Researcher: The binder covers a mostly helical surface, with hydrophobic patches among arginines, on S-adenosyl-L-homocysteine hydrolase from Sphingomonadales.

The target sequence, possibly a single domain, is: MGNFIKSTLAAAVLLAVPLNAAHAACWTETAISAAKVRDMETMLMVSALRCRASDPGILPAYNNFVRASRVALTQVNDTLRRQFADQGGLNGYDRYVTSIANRYGAGAEGLNCDDMSSILAAAQAERGSLAGLARLATAANVEPVLTGSRCALVVASRR

The starting 77-residue minibinder is: MSRRRSSEEFEEELEDLLDPLQLYMEIHGVDVEDFKNGEGEDVEHFDKFFDFSIGLMFPDDSDEEKEEIKEELTRRL

Computed backbone of the complex, before any changes:
Amino acid sequence: MGNFIKSTLAAAVLLAVPLNAAHAACWTETAISAAKVRDMETMLMVSALRCRASDPGILPAYNNFVRASRVALTQVNDTLRRQFADQGGLNGYDRYVTSIANRYGAGAEGLNCDDMSSILAAAQAERGSLAGLARLATAANVEPVLTGSRCALVVASRR
Amino acid sequence: MSRRRSSEEFEEELEDLLDPLQLYMEIHGVDVEDFKNGEGEDVEHFDKFFDFSIGLMFPDDSDEEKEEIKEELTRRL
């Protein structure tokens, strides 16, 4: 039984190496904050387009928010792209952000236009603070759907 | 809202969508010329997002009408 198949196929790889070299990059607190902000940005864009007729000015306000937050939103997207470097690269990232758009576009969440206008105003008041936007997303109950586990070992002991 | 909008309303709707699309391209690093030429790393993602955004702004338009809108917006980018 110490034959060709056992030693070459299963044992050497499973026992010695499943060090999870492709262990999907766990979601750090920084990546989770980026996911929250990305979800919120998509939620607000969907709402700005959907609520345009009922809430005049919501779409211009969304555009102003994005302009004021350009640096933070770029950092968010860079962080998320890095999260997918070992999960299909740009293709994995594309599927992830498409899934966000699909969730908010379906309208299943019942996004109230006046509530979205209020959240948008609060987002604009953060003046591009990534930490502020992440706190706002948490307060607005934005719950991203993560594609992997949180980083269990590091997060709780960092402080 | 099966009624056709006026020319002026339609033009306004196109401009209202064009601005956020240009901002999206800037934030996501999508080069306009690369997109127009079908080149670059983020072209497929932006193309899907573009279709999605048109669907939100023009929900009552047919698939053919949405494709015409997409062509016109692409020209304006």

Modeller: Every structure and binding effect we discuss is computed, not measured.

Researcher: What do E13D and L23R do in the binder's first helix?

Modeller: This candidate scores below the start. Asp13 gains a salt bridge to target Arg52, but Leu23's packing against target Asn63, Val66 and Arg67 disappears. Arg23 instead puts positive charge beside Arg67, probably repelling it.

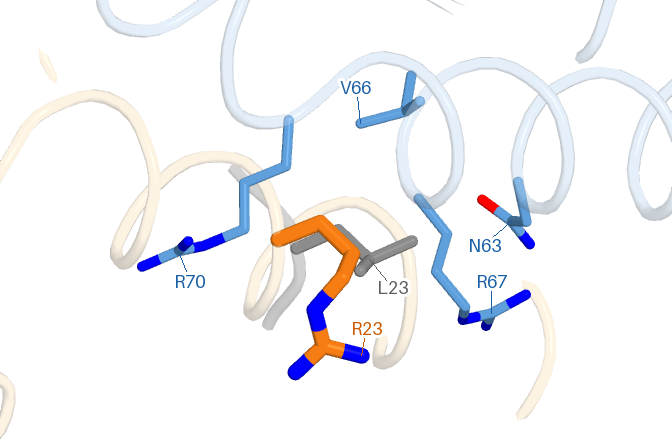
L23R is shown with the old side chain gray, the new one orange, and target Asn63, Val66, Arg67 and Arg70 blue. The close-ups each come from a single predicted structure, whose polar contacts are dashed; the text goes by what most predictions agree on, which may be fewer bonds.

Researcher: And D19E, with H45F in the third helix?

Modeller: That is expected to be a stronger binder, and both edits carry forward. The longer Glu19 keeps the salt bridge to target Arg67 and also reaches Asn63. Phe45 retains histidine's contact with target Val97, a natural partner for a nonpolar ring, and trades Asp94 for Thr98. Either edit could be responsible.

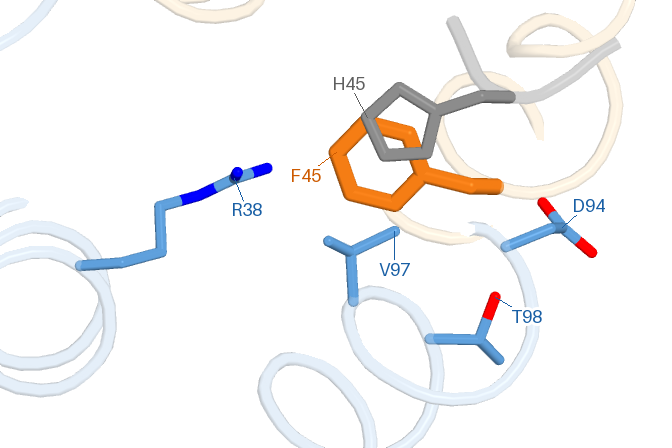
H45F appears with target Arg38, Asp94, Val97 and Thr98.

Researcher: How about L23I and M57L?

Modeller: The pair scores far below the best design so far. Ile23, branched nearer the backbone, still meets target Val66 and Arg67 but misses Asn63. In the third helix, Leu57 touches target Leu49, giving up methionine's packing and backbone hydrogen bond with Arg52. Both edits preserve hydrophobicity, suggesting that shape matters.

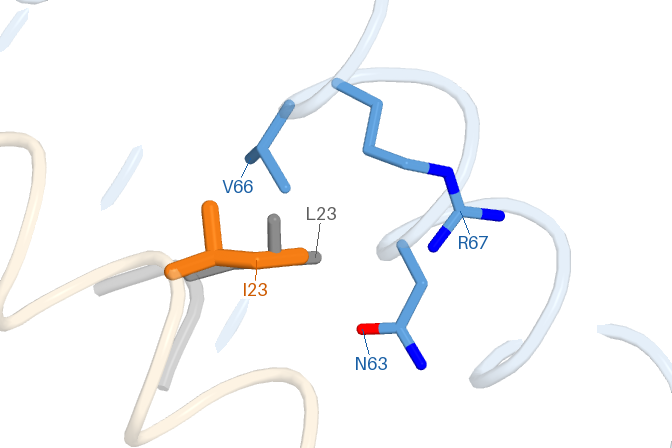
L23I is drawn beside target Asn63, Val66 and Arg67.

Researcher: What happens with E19Q and I27L, both in the first helix?

Modeller: A weaker binder is expected. Neutral Gln19 reduces the salt bridge with target Arg67 to a hydrogen bond. Leu27 keeps target Leu73 but exchanges Glu41 and Val66 for Arg70. Lost charge pairing and altered packing may both contribute.

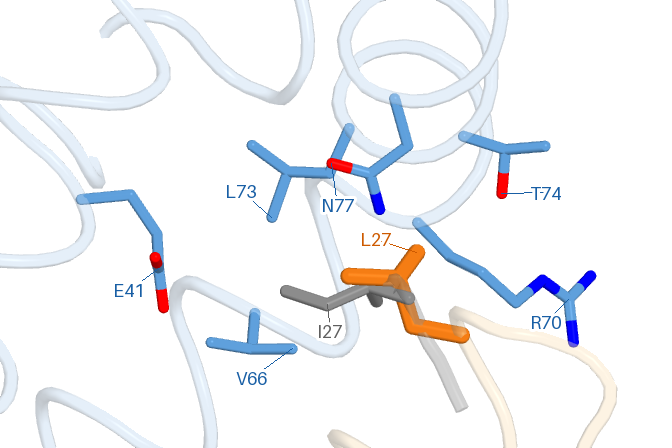
I27L appears among target Glu41, Val66, Arg70, Leu73, Thr74 and Asn77.

Researcher: And D16E with Q22K, on the same helix?

Modeller: This candidate scores above the best design so far and replaces it. Asp16 only grazes target Leu59, whereas Glu16, one carbon longer, rests against Leu59 and forms a salt bridge with Arg52. Binder position 22 has no lasting target contact either way, so Glu16 is the likelier cause, though its effect isn't isolated.

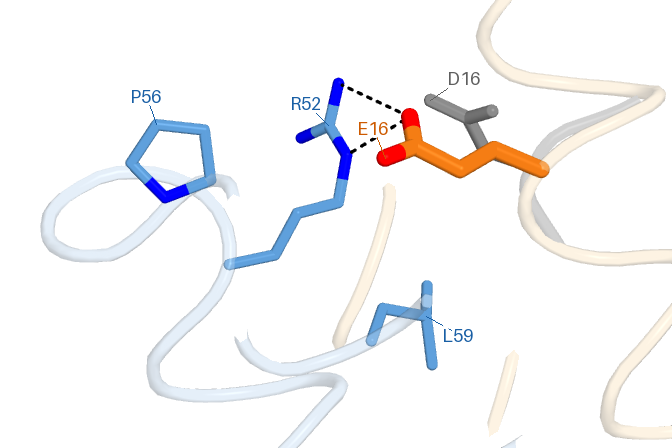
D16E is shown with target Arg52, Pro56 and Leu59.

Researcher: What about E19Q alongside L23N?

Modeller: It is expected to be a much weaker binder. Gln19 loses the salt bridge and merely brushes target Asn63 and Arg67. Polar Asn23 keeps only target Val66 from leucine's partners, so both edits appear to loosen the same patch.

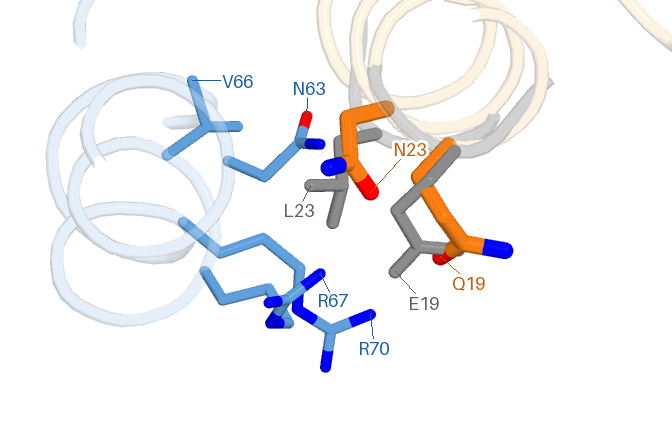
L23N and E19Q appear with target Asn63, Val66, Arg67 and Arg70.

Researcher: How do the loop edits R5F and E41P fare with M57V?

Modeller: They score far below the best design so far. Binder position 5 still has no stable target contact, Pro41 retains target Leu90, and Val57 retains target Arg52, adding a backbone hydrogen bond. These contacts don't explain the drop, although some first-helix packing is lost and binder Glu44 approaches the similarly charged target Asp94.

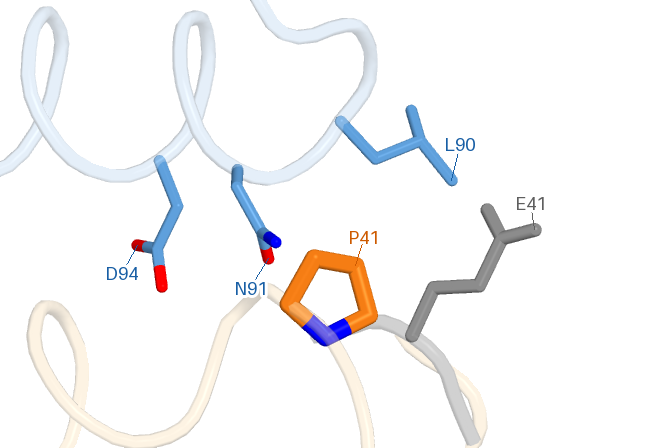
Binder edit E41P is drawn with target Leu90, Asn91 and Asp94.

Researcher: And L17Y with E26R in the first helix?

Modeller: The prediction is a weaker binder. Tyr17 extends leucine's contact with target Leu49 to Arg52 and Leu59. However, Arg26 replaces a salt bridge to target Arg70 with neighbouring positive charges, which plausibly outweighs the added packing.

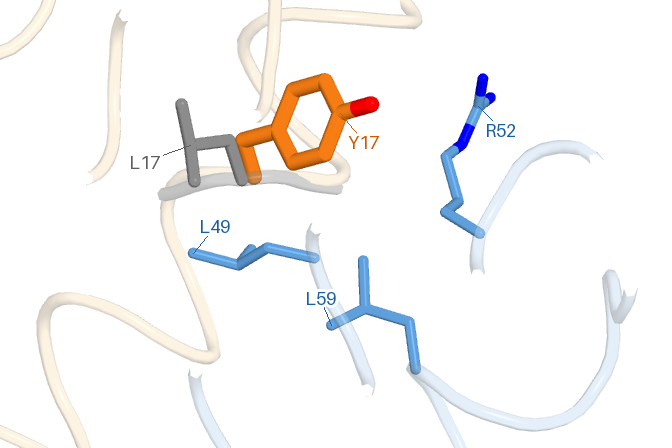
L17Y is shown beside target Leu49, Arg52 and Leu59.

Researcher: What do E16L and F49Q give?

Modeller: A candidate scoring far below the best design so far. Leu16 cannot form glutamate's salt bridge with target Arg52 and hardly reaches Leu59. In the third helix, Phe49 lies against target Met45 and Ala101, while polar Gln49 only skims Met45. A charge pair and a hydrophobic contact go together.

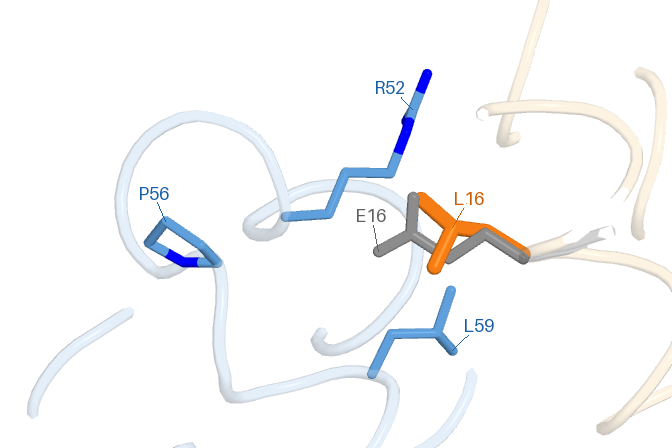
E16L appears with target Arg52, Pro56 and Leu59.

Researcher: Suppose I27L comes with L56V?

Modeller: That combination is expected to bind more weakly. Leu27 holds target Val66 and Leu73 and gains a backbone hydrogen bond with Asn77, but again loses target Glu41. The shorter Val56, in the third helix, keeps target Leu49 while swapping Val46 for Arg50, perhaps covering that hydrophobic patch less well.

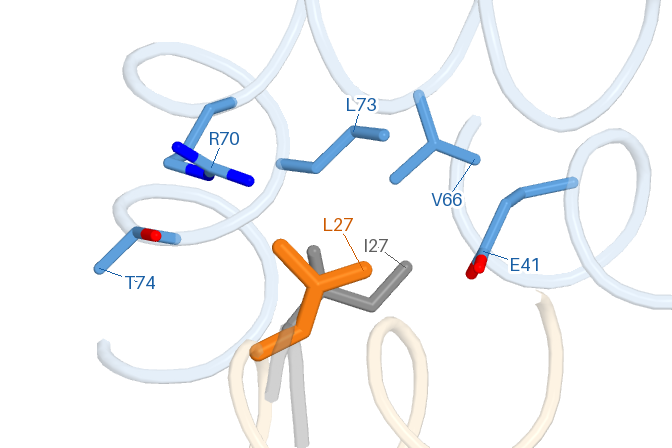
I27L is drawn among target Glu41, Val66, Arg70, Leu73 and Thr74.

Researcher: How about P20K and Y24P in the first helix?

Modeller: Together they score far below the best design so far. Lys20 loses proline's contact with target Asn63 but reaches Leu49 and the Met45 backbone. Pro24 keeps target Met45, dropping tyrosine's contacts with Glu41 and Thr42, and the binder shifts on the target. Proline lacks a backbone hydrogen-bond donor and may distort the helix here.

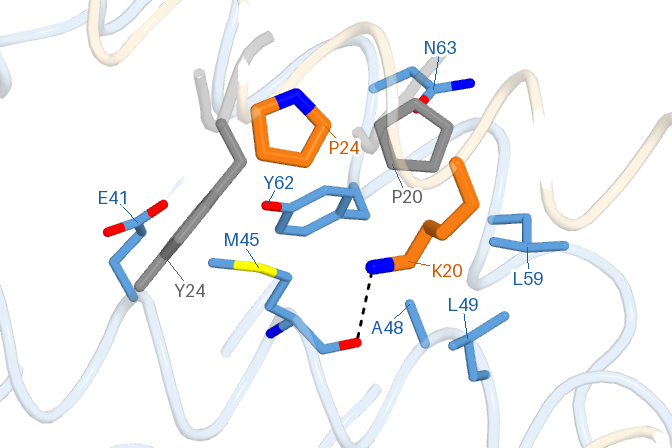
P20K and Y24P appear with target Glu41, Met45, Ala48, Leu49, Leu59, Tyr62 and Asn63.

Researcher: And Y24R with F45Y?

Modeller: This candidate is about level with the best design so far, which stays. Arg24 loses the hydrogen bond to target Thr42 and forms a salt bridge with Glu41, but sits near positive Arg38. Tyr45 keeps target Val97, adds Asp94 and Thr98, and hydrogen-bonds to Arg38. Gains and losses may cancel.

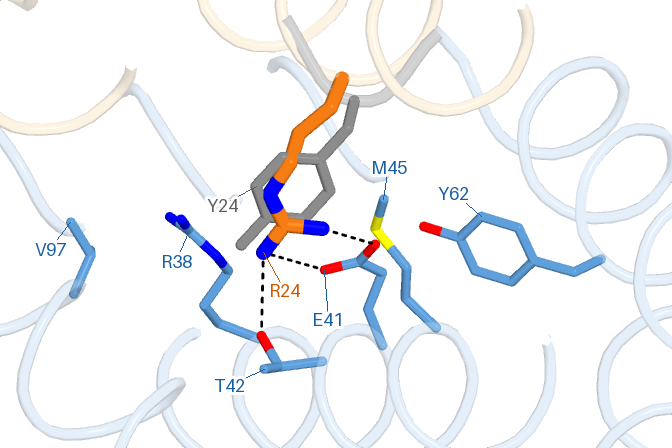
Y24R is shown with target Arg38, Glu41, Thr42, Met45, Tyr62 and Val97.

Researcher: What about P20A, Y24F and D42Q?

Modeller: A stronger binder is expected, and all three are kept. Ala20, which suits helices better than proline, trades packing against target Leu59, Tyr62 and Asn63 for a backbone hydrogen bond with Asn63. Phe24 retains target Glu41 and Met45 but loses Thr42. In the loop, Gln42 gives up aspartate's salt bridge to target Arg81, yet turns a likely repulsion with Asp94 into a hydrogen bond. The credit can't be divided among them.

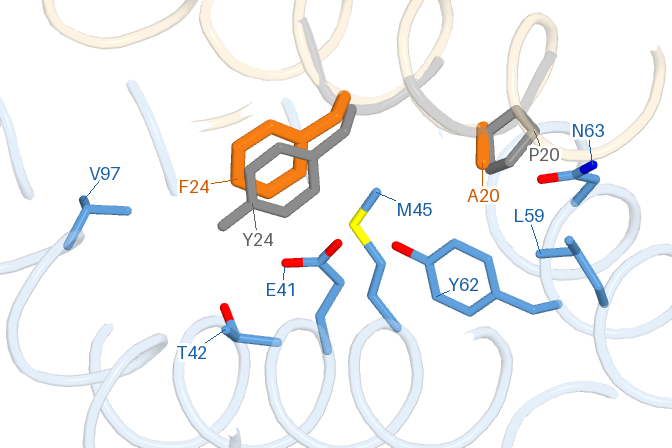
Y24F and P20A appear with target Glu41, Thr42, Met45, Leu59, Tyr62, Asn63 and Val97.

Researcher: And F52L with M57V in the third helix?

Modeller: These score below the best design so far. Phe52 spans target Val46, Ala101 and Gly105, while Leu52 reaches only Ala101. Val57 touches target Leu49 instead of Arg52 and Leu59. The smaller side chains probably fill this surface less well.

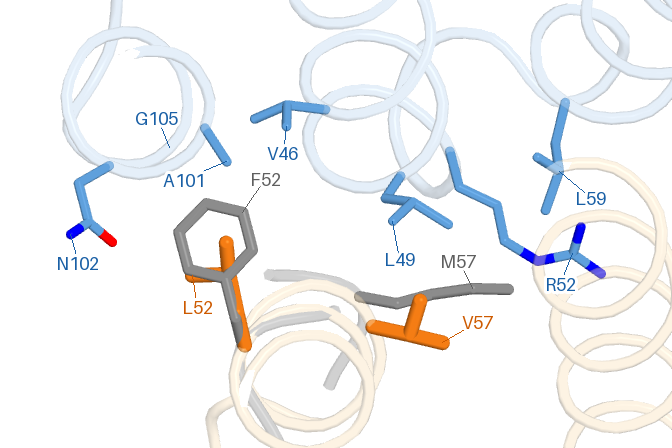
F52L and M57V are drawn with target Val46, Leu49, Arg52, Leu59, Ala101, Asn102 and Gly105.

Researcher: What comes of E13A and E39T?

Modeller: Predicted binding is essentially unchanged, and neither is kept. Ala13 touches target Arg52 as glutamate does, and binder loop position 39 has no persistent target partner before or after. Neither charge seems essential.

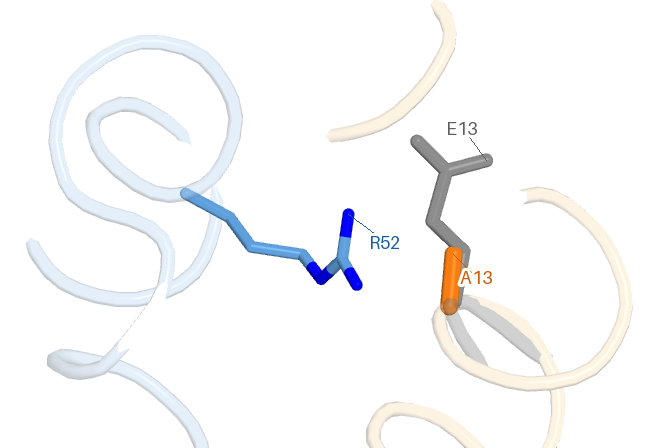
E13A is shown beside target Arg52.

Researcher: And E13G with A20L?

Modeller: The candidate roughly ties with the best design so far and isn't adopted. Gly13 nearly loses target Arg52, while Leu20 exchanges the backbone hydrogen bond with target Asn63 for packing against Leu49 and Tyr62. Binder Phe24 loses target Glu41 and Met45, possibly offsetting that gain.

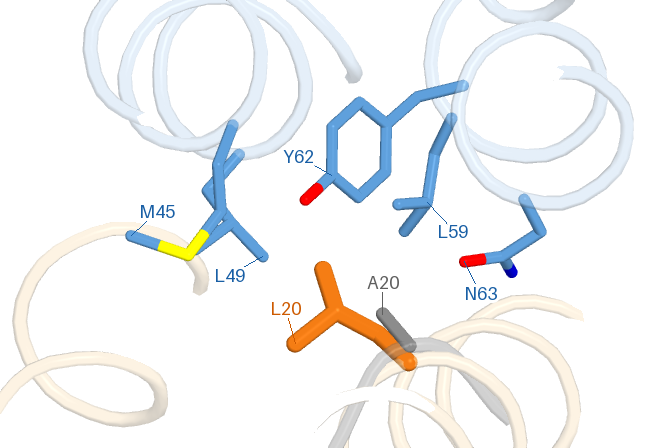
A20L appears with target Met45, Leu49, Leu59, Tyr62 and Asn63.

Researcher: Which design is best overall?

Modeller: The one carrying D16E, D19E, P20A, Q22K, Y24F, D42Q and H45F. It scores far above the start, with a confidently predicted interface.

Its sequence is: MSRRRSSEEFEEELEELLEALKLFMEIHGVDVEDFKNGEGEQVEFFDKFFDFSIGLMFPDDSDEEKEEIKEELTRRL

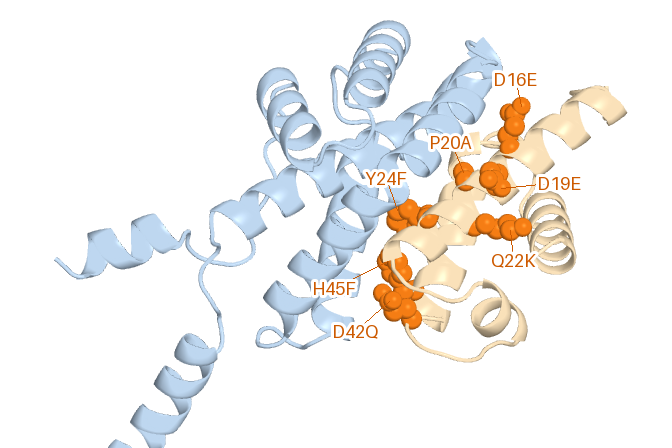
The whole final complex shows the target in pale blue, the binder in pale orange, and side chains that differ from the start as orange spheres.

Researcher: What does this target want from a binder?

Modeller: The predictions favor binder glutamates at 16, 19 and 26, facing target Arg52, Arg67 and Arg70 respectively. Alongside them, they favor binder Leu23 and Ile27 against target Val66, alanine at 20, and Phe24 against target Met45. In the loop, neutral Gln42 appears to suit target Asp94.

On the third helix, they favor large hydrophobic side chains: Phe45 on target Val97, Phe49 on target Met45, Phe52 and Leu56 around target Val46, and Met57 on target Arg52 and Leu59.

Because the edits come in groups, these preferences are inferences. The predictions argue against positive charge at binder positions 23 or 26, removing the acids at 16 or 19, proline at 24, and shrinking or rebranching the main hydrophobic side chains.